# Side-chain swaps in a minibinder against an E2 ubiquitin-conjugating enzyme

A tyrosine on one of the target's strands lay where a strand, a loop and a helix of the starting binder all met its surface. The target was an E2 ubiquitin-conjugating enzyme from Cacopsylla melanoneura, and the binder was a 63-residue miniprotein. Every structure and outcome described here was predicted by computer, and none was measured in a laboratory.

Target sequence: MITPQTSSLQEDTAWRHFRLHKEYNDIKLDPPDGIQAQPLDTERCHWMATIAGPVASPYEGGVFYLYIRIPFSYPMHPPKVKFITRIFHPNVSRHGDVGIDCIQHNWSLALTLNKVLISVQSLLTDPYCLVCMEPSVGELYVNNR

Starting binder sequence: MKEDELVIDNDENGGVLSLNGKEVFRSPDKYDFPKVIEKFKEIAEAEDISPELREFLKEMLGQ

Folding the sequences together gives this model.
């Protein structure tokens, strides 16, 4: 039975929850190679993910943990993605924030958490040293590789 | 006043969780996700962490 006492907030979070419930099932049944992800809460608004360091990259052999926060307005607005595992990478800030187009400038409703994580995995394989999330981090990365 | 730093790392012996450079948890399984989350809950209740880290952990854990 649906009650109207909290309908506005409940309806907004219900849309997000329905979308994330489908995304969770898709990831659970067919996860991308080297990627795992699961929600931390029943509303599926807080996720933990792992990315295996790509073969033939400086990160090979590592397991990189990420926290994903899902905004109230998801999927209208992108998730926020942050590395919890320390990583020295020109496209990752000192605080673990990830600078990729799909969650900054080119988000679309067709994108999913799965595709975001694949994009982050690709960034580990092929970093963009000339275009850095933190220009000072990019200089350190080049100088201390 | 220093901010706390919580980091998940790994090495040849498994996964390591460090708080302010000190190892607080280790698992031989680099993918020991349930144990990492359990440890995050313990740290969120600790007396000696910054309000910023406590807020971050509680937000991440859905609290």
């Amino acid at each position: 039975m649906i009650t109207p006492q909290t309908s506005s907030l409940q309806e907004d979070t219900a849309w997000r929850h329905f979308r994330l419930h489908k995304e969770y099932n898709d990831i659970k049944l067919d996860p991308p190679d080297g990627i795992q992800a699961q929600p931390l809460d029943t509303e599926r608004c807080h996720w933990m993910a792992t990315i295996a360091g790509p073969v033939a990259s400086p990160y090979e052999g590592g397991v990189f943990y990420l926290y994903i926060r899902i905004p109230f307005s998801y999927p209208m607005h992108p998730p926020k993605v942050k590395f919890i595992t320390r990583i020295f990478h020109p496209n990752v800030s000192r605080h673990g924030d990830v600078g990729i187009d799909c969650i900054q400038h080119n988000w679309s409703l067709a994108l999913t958490l799965n595709k975001v994580l694949i994009s982050v995995q690709s960034l580990l394989t092929d970093p963009y040293c000339l275009v850095c999330m933190e220009p000072s981090v990019g200089e350190l990365y080049v100088n201390n590789r | 006043m220093k901010e706390d730093e919580l980091v998940i790392d790994n090495d040849e012996n498994g996964g390591v969780l460090s708080l302010n450079g000190k190892e607080v948890f280790r698992s031989p399984d680099k993918y020991d996700f349930p144990k990492v989350i359990e440890k995050f809950k313990e740290i969120a209740e600790a007396e000696d962490i910054s309000p910023e880290l406590r807020e971050f952990l509680k937000e991440m854990l859905g609290q």

That tyrosine, Tyr65, formed a largely nonpolar surface with the target's Leu40, Met48, Val63, Tyr67 and Ile84. The site also included the target's Arg69 and, in a loop, Arg86. Each variant was made from the best design so far, called the parent, and compared with it. All swaps were in the binder.

1. The first variant combined Ile37Ala in the first helix with Leu61Phe in the second. Ile37 had rested against the target's Leu40, which Leu61 only grazed. The modelled interaction got weaker, and the binder could not be placed reliably. Alanine may have left a gap beside Leu40, or phenylalanine may have crowded it.

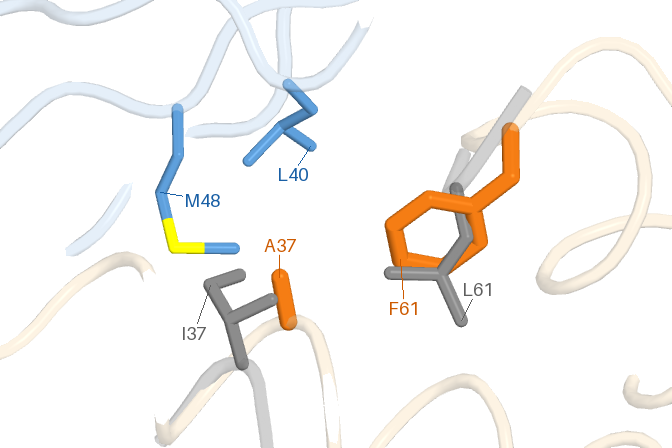
Ile37Ala and Leu61Phe beside the target's Leu40 and Met48, with old side chains in gray, new ones in orange and target residues in blue. These views use one predicted model apiece and draw its polar contacts as dashes; the text counts only contacts that most of the models share.

2. Asn10Asp was paired with Ile37Leu. Asn10, on the binder's first strand, had touched the target's Gly62 and Val63 and hydrogen-bonded to the Val63 backbone, while Ile37 had met Leu40. The pair was predicted to diminish binding, and no dependable arrangement emerged. Aspartate lacks the hydrogen-bond donor of asparagine, which could explain the loss, although the different branching of leucine might also have mattered.

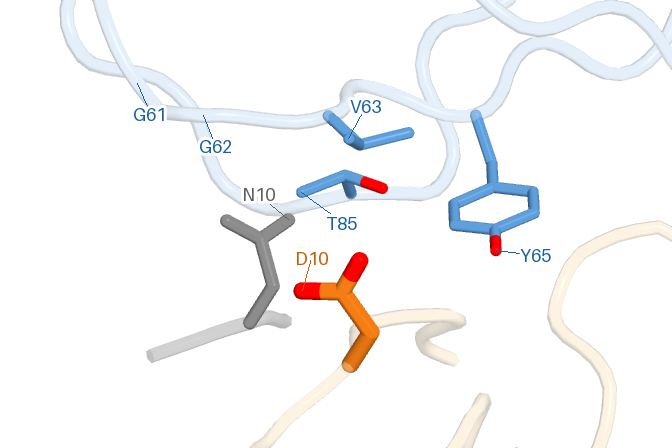
Asn10Asp near the target's Gly61, Gly62 and Val63.

3. Glu59Asp and Met60Tyr altered neighbors in the second helix. Glu59 had formed a salt bridge with the target's Arg69 and a backbone hydrogen bond to His46, and Met60 had lain against the target's Leu40 and Tyr67. Together the swaps were predicted to be harmful. The new contacts were uncertain, but the shorter acid may have reached Arg69 poorly, or the rigid ring may have fitted less well than flexible methionine.

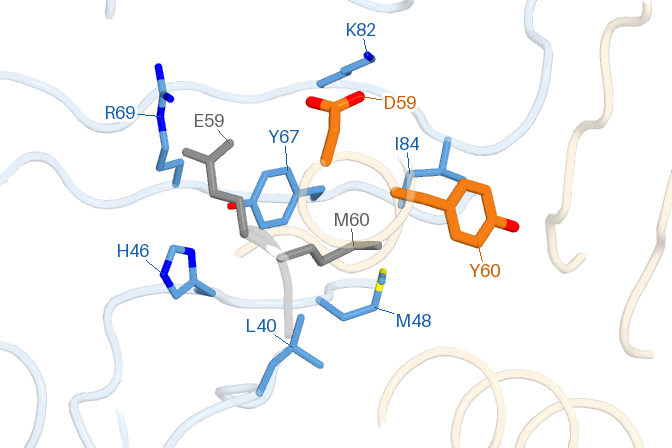
Met60Tyr and Glu59Asp laid onto the parent's pose, near the target's Leu40, His46, Tyr67 and Arg69.

4. Phe33Asn replaced a ring in the first helix that had nestled among the target's Gln38, Met48 and Tyr65. The modelled interaction became weaker, with no clear binding position. A small polar amide probably could not cover the greasy methionine and tyrosine surfaces as phenylalanine had.

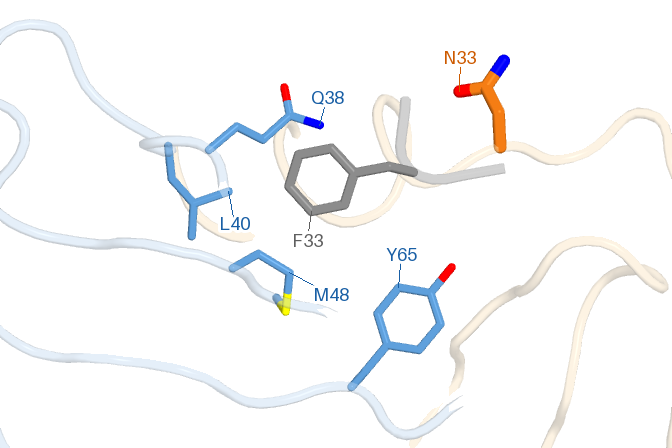
Phe33Asn overlaid on the parent's pose, beside the target's Gln38, Met48 and Tyr65.

5. Lys30Glu reversed a charge in the loop before the first helix. Lys30 had leaned on the target's Val63 and hydrogen-bonded to the backbone of Gly61, while its own backbone bonded to Tyr65. This swap was predicted to diminish binding, and the geometry of the complex was left in doubt. Lysine can donate a hydrogen bond to a backbone carbonyl and glutamate cannot, so the link to Gly61 was a likely casualty.

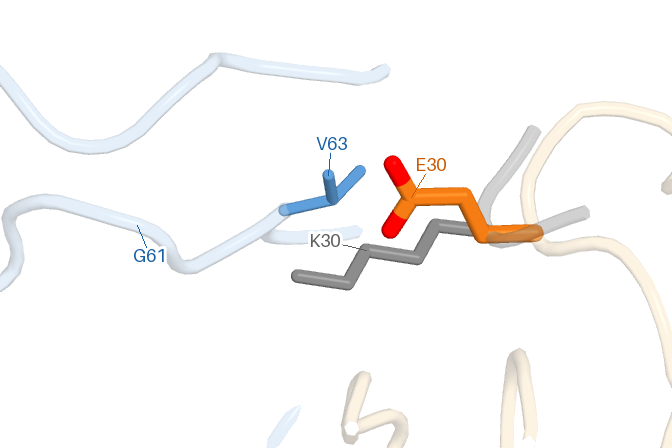
Lys30Glu superimposed on the parent's pose, with the target's Gly61 and Val63.

6. Tyr31Thr and Ile37Trp shrank one side chain and enlarged another. Tyr31 had covered the target's Gln36, Thr50 and Val63, and Ile37 had contacted Leu40. The result was a weaker modelled interaction without a trustworthy placement. Threonine may have been too short to span its patch, or tryptophan too bulky for its space.

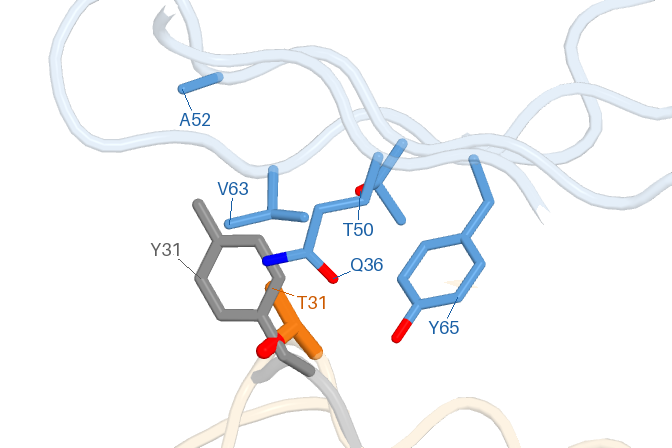
Tyr31Thr laid onto the parent's pose, near the target's Gln36, Thr50 and Val63.

7. Glu5Ile and Asn10Leu each exchanged a polar group for hydrocarbon. Glu5 had made a salt bridge with the target's Arg86, and Asn10 had bonded to the backbone of the target's Val63. The combination was predicted to be harmful, and its contacts could not be assigned with confidence. Neither new side chain could form its predecessor's polar bond, so either might have been responsible.

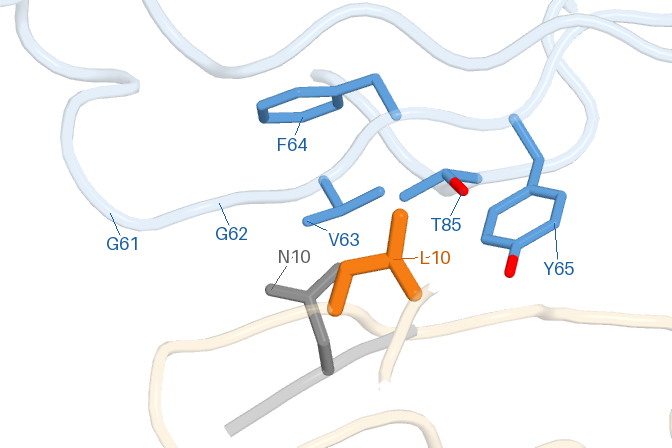
Asn10Leu overlaid on the parent's pose, beside the target's Gly62, Val63 and Thr85.

8. Val7Met came with Phe33Tyr. Val7 had sat against the target's Arg86, and Phe33 against Gln38, Met48 and Tyr65. The swaps were predicted to be harmless but brought no gain, so the starting design remained the parent. Met7 only brushed the target's Thr85, while Tyr33 kept Gln38 and Met48 but lost Tyr65. Retaining a ring at position 33 probably preserved enough nonpolar contact.

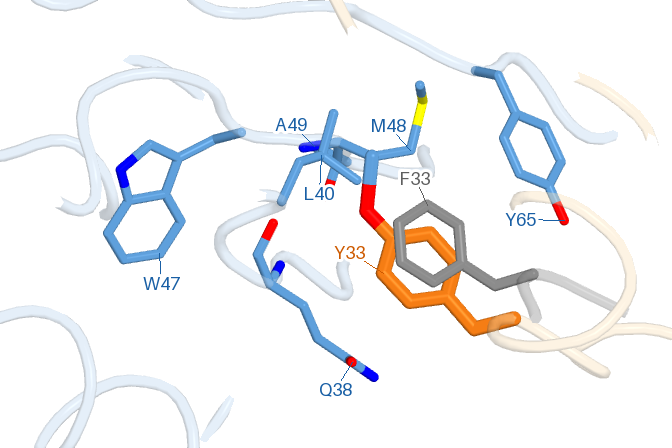
Phe33Tyr among the target's Gln38, Met48 and Tyr65.

9. Ser18Lys was combined with Phe33Met. Ser18, on the second strand, had no lasting contact with the target, whereas Phe33 occupied the patch formed by Gln38, Met48 and Tyr65. The modelled interaction got stronger, and this variant became the parent. Met33 kept those partners and added the target's Ala49, the binder's Ile37 now reached Met48, and Lys18 found no steady partner. A flexible nonpolar chain may have settled more closely than the ring, although a contribution from Lys18 could not be excluded.

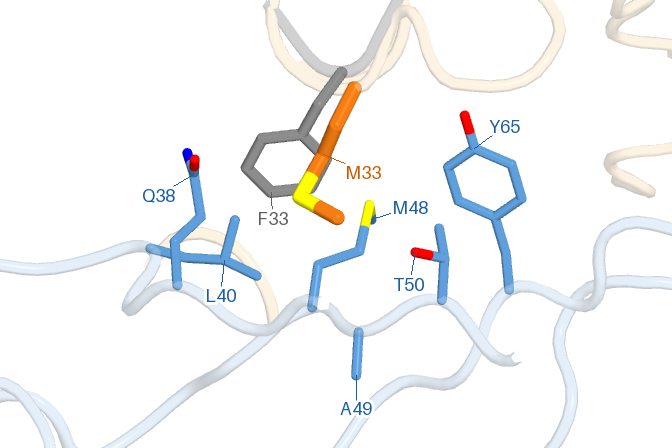
Phe33Met with the target's Gln38, Met48, Ala49 and Tyr65.

10. Asn10Leu was next made alone. In the new parent, Asn10 still touched the target's Val63 and hydrogen-bonded to its backbone. The swap was predicted to diminish binding sharply, leaving no reliable picture of the complex. Leucine resembles asparagine in size but cannot hydrogen-bond through its side chain. A need for the amide's donor group would explain this result and also fit both earlier variants at this position.

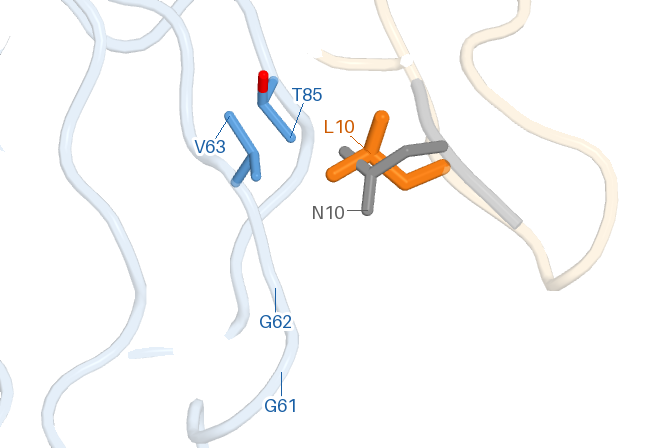
Asn10Leu next to the target's Gly61, Gly62, Val63 and Thr85.

11. Val7Trp placed a large ring on the first strand, where valine now made only glancing contact with the target's Ile84 and Arg86. It was predicted to boost binding and was carried forward. Trp7 lay against the target's Ile84, Thr85, Arg86 and His95. Elsewhere, the binder's Asp9 gained a hydrogen bond to the Arg86 backbone, and its Val36 met the target's Tyr65. The broad indole apparently bridged loop residues that valine was too small to span.

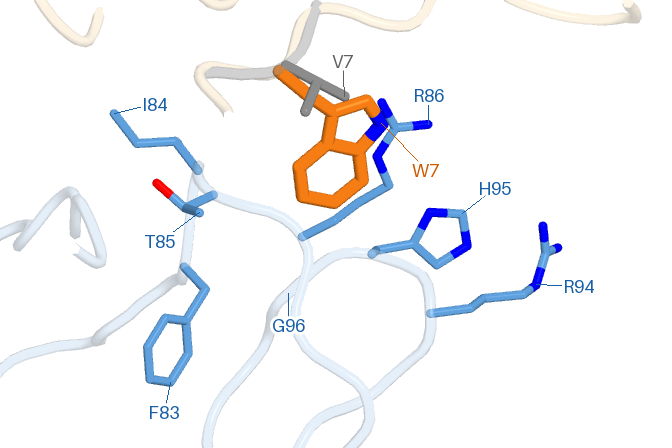
Val7Trp beside the target's Ile84, Thr85, Arg86 and His95.

12. Trp7Asp put a short acid in place of the indole that had covered the target's Ile84, Thr85, Arg86 and His95. The modelled interaction got much weaker, and the binder's position became uncertain. Any attraction between aspartate and Arg86 seemed a poor substitute for the surface that the ring had buried.

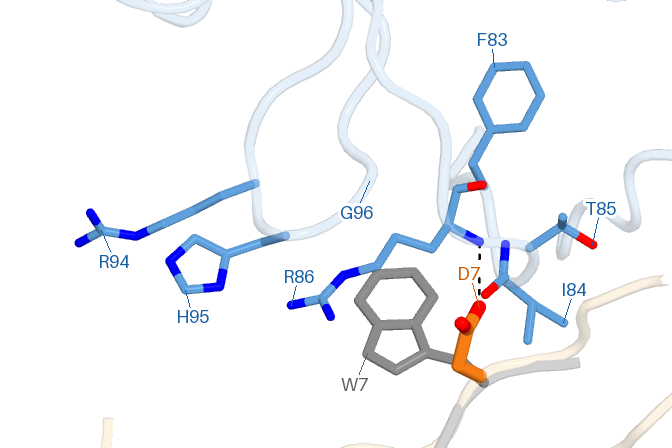
Trp7Asp near the target's Ile84, Arg86, Arg94 and His95.

13. Met60Gln changed a second-helix residue that, in this parent, rested on the target's Tyr67. The swap was predicted to be very harmful, and no convincing binding geometry remained. Because glutamine is about as long as methionine, polarity was the likelier cause: burying an amide is costly unless new hydrogen bonds replace those it made with water.

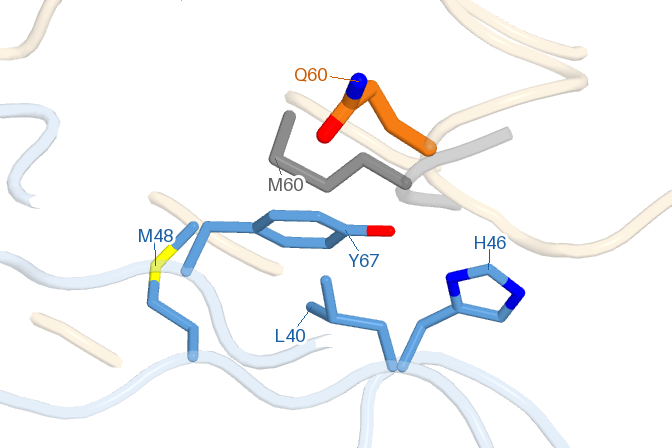
Met60Gln with the target's Leu40, His46, Met48 and Tyr67.

14. Trp7Glu introduced a longer acid where tryptophan had met the target's Ile84, Thr85, Arg86 and His95. Predicted binding was greatly diminished. Glu7 merely skimmed Arg86, and the binder lost the hydrogen bonds from its Ile8, Asp9 and Asp32 to the target's Ile84, Arg86 and Tyr65, respectively. These wider losses suggested that the indole had also helped to hold the first strand in place.

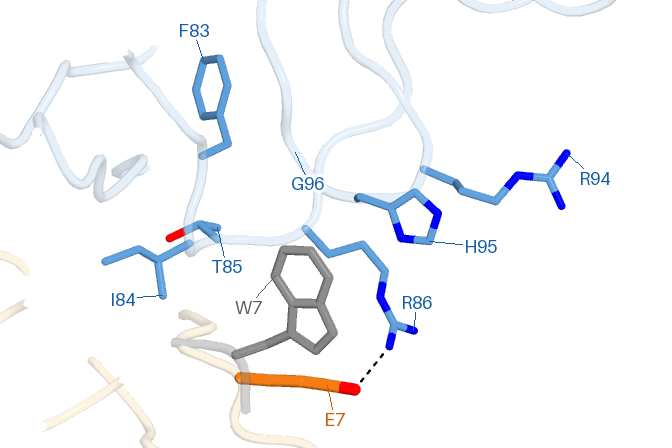
Trp7Glu beside the target's Ile84, Thr85, Arg86 and His95.

15. Ile8Ser was paired with Glu59Gln. Ile8 had pressed against the target's Tyr65 and Ile84 while its backbone bonded to Ile84 and Thr85, and Glu59 had engaged the target's His46 and Arg69. The modelled interaction got weaker. Ser8 made backbone hydrogen bonds with Ile84 and Arg86 and also bonded to Thr85, but no longer touched Tyr65. Gln59 kept the bond to His46 without the salt bridge, and the binder's Asp9 lost its bond to Arg86. The new hydrogen bonds, even with added contacts from the binder's Trp7, Met33 and Met60, apparently did not repay these losses, though neither swap could be blamed alone.

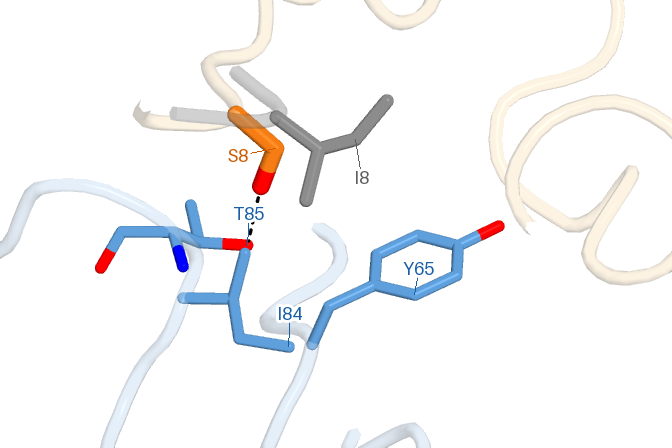
Ile8Ser against the target's Tyr65, Ile84 and Thr85.

16. Trp7Ile and Lys30Gly were made together. Trp7 had spanned the target's loops at Arg86 and His95, and Lys30 had contacted the target's Gly61, Val63 and Tyr65. The pair was predicted to be severely harmful, and the complex could not be modelled with confidence. Isoleucine probably lacked the reach of the indole, while glycine removed the lysine side chain and may have loosened the binder's loop. Their shares of the loss were unknown.

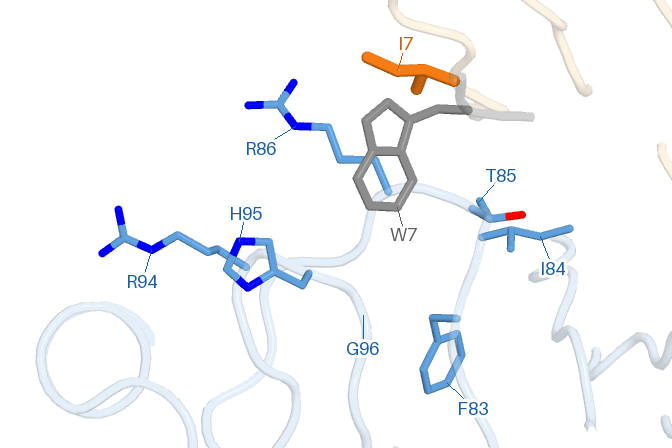
Trp7Ile near the target's Ile84, Thr85, Arg86 and His95.

17. Gly15Met accompanied Tyr31Arg. Gly15 had no consistent partner on the target, and Tyr31 by now touched only the target's Val63. The swaps were predicted to be helpful, and both passed into the new parent. Arg31 kept Val63, reached the target's Gln36 and hydrogen-bonded to the backbone of Gly34, while Met15 made no stable contact. The binder's Ile8 traded its hydrogen bond to Thr85 for side-by-side contact and gained a backbone bond with Arg86, as Asp9 lost its own hydrogen bond there. The binder's Val36 also met the target's Met48. Arginine plausibly helped by pairing a long stem with a hydrogen-bonding tip, but replacing glycine may also have steadied the second strand.

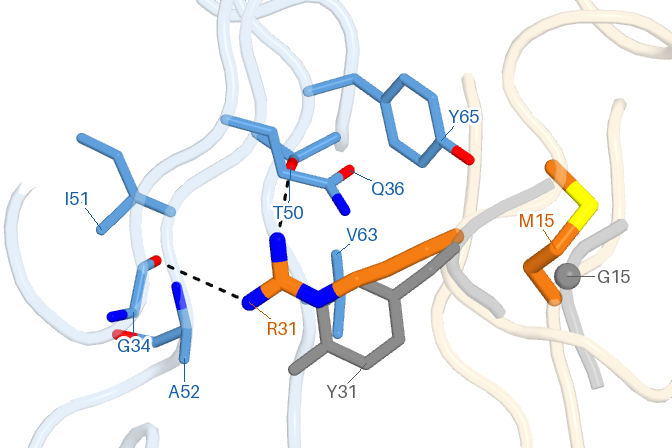
Tyr31Arg and Gly15Met, with the target's Gly34, Gln36, Thr50 and Val63.

18. Glu45Gln and Ala46Ser altered the end of the first helix and the adjoining loop, where neither residue had regularly touched the target. The modelled interaction was essentially unchanged, and the parent was retained. The new residues likewise stayed out of the interface, which probably explained why they mattered so little.

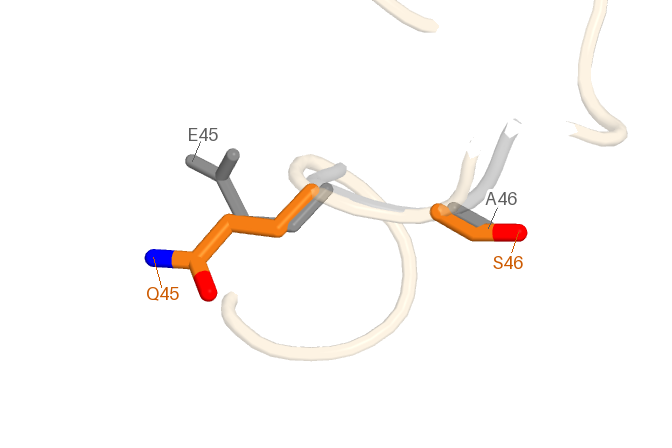
Glu45Gln and Ala46Ser, with no target residue close enough to be drawn.

The best design overall was variant 17, which carried Val7Trp, Gly15Met, Ser18Lys, Tyr31Arg and Phe33Met. Its modelled interaction was far stronger than that of the starting design, and its interface was predicted with confidence.

Final binder sequence: MKEDELWIDNDENGMVLKLNGKEVFRSPDKRDMPKVIEKFKEIAEAEDISPELREFLKEMLGQ

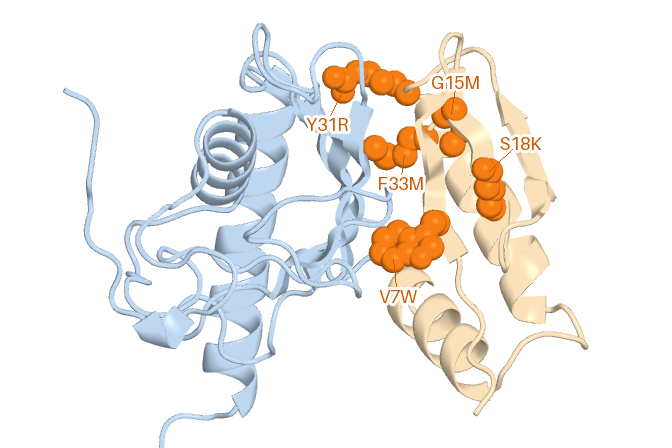
The whole final complex, with the target in pale blue, the binder in pale orange and the side chains that differ from the start as orange spheres.

Along the binder's first strand, the predictions favored a large aromatic side chain at position 7, where tryptophan spanned the target's Ile84, Thr85, Arg86 and His95. Beside it, nonpolar Ile8 covered the target's Tyr65 while pairing with the target's backbone, and Asp9 ended in a salt bridge with Arg86. The target's backbone also appeared to reward hydrogen-bond donors, with the binder's Asn10, Lys30 and Arg31 reaching Val63, Gly61 and Gly34, respectively.

Over the target's Leu40, Met48, Tyr65 and Tyr67, the predictions favored nonpolar helix residues, notably methionine at binder positions 33 and 60, supported by Val36, Ile37, Phe40 and Phe56. The binder's Glu59 supplied an acid for the target's Arg69. The preferences for Ile8, Arg31, Ile37 and Glu59, and for methionine over phenylalanine at 33, rested on paired swaps and were less certain. Single swaps gave the clearest predictions of what to avoid in the binder: acids at positions 7 and 30, leucine in place of the amide at 10, and polar amides at 33 and 60.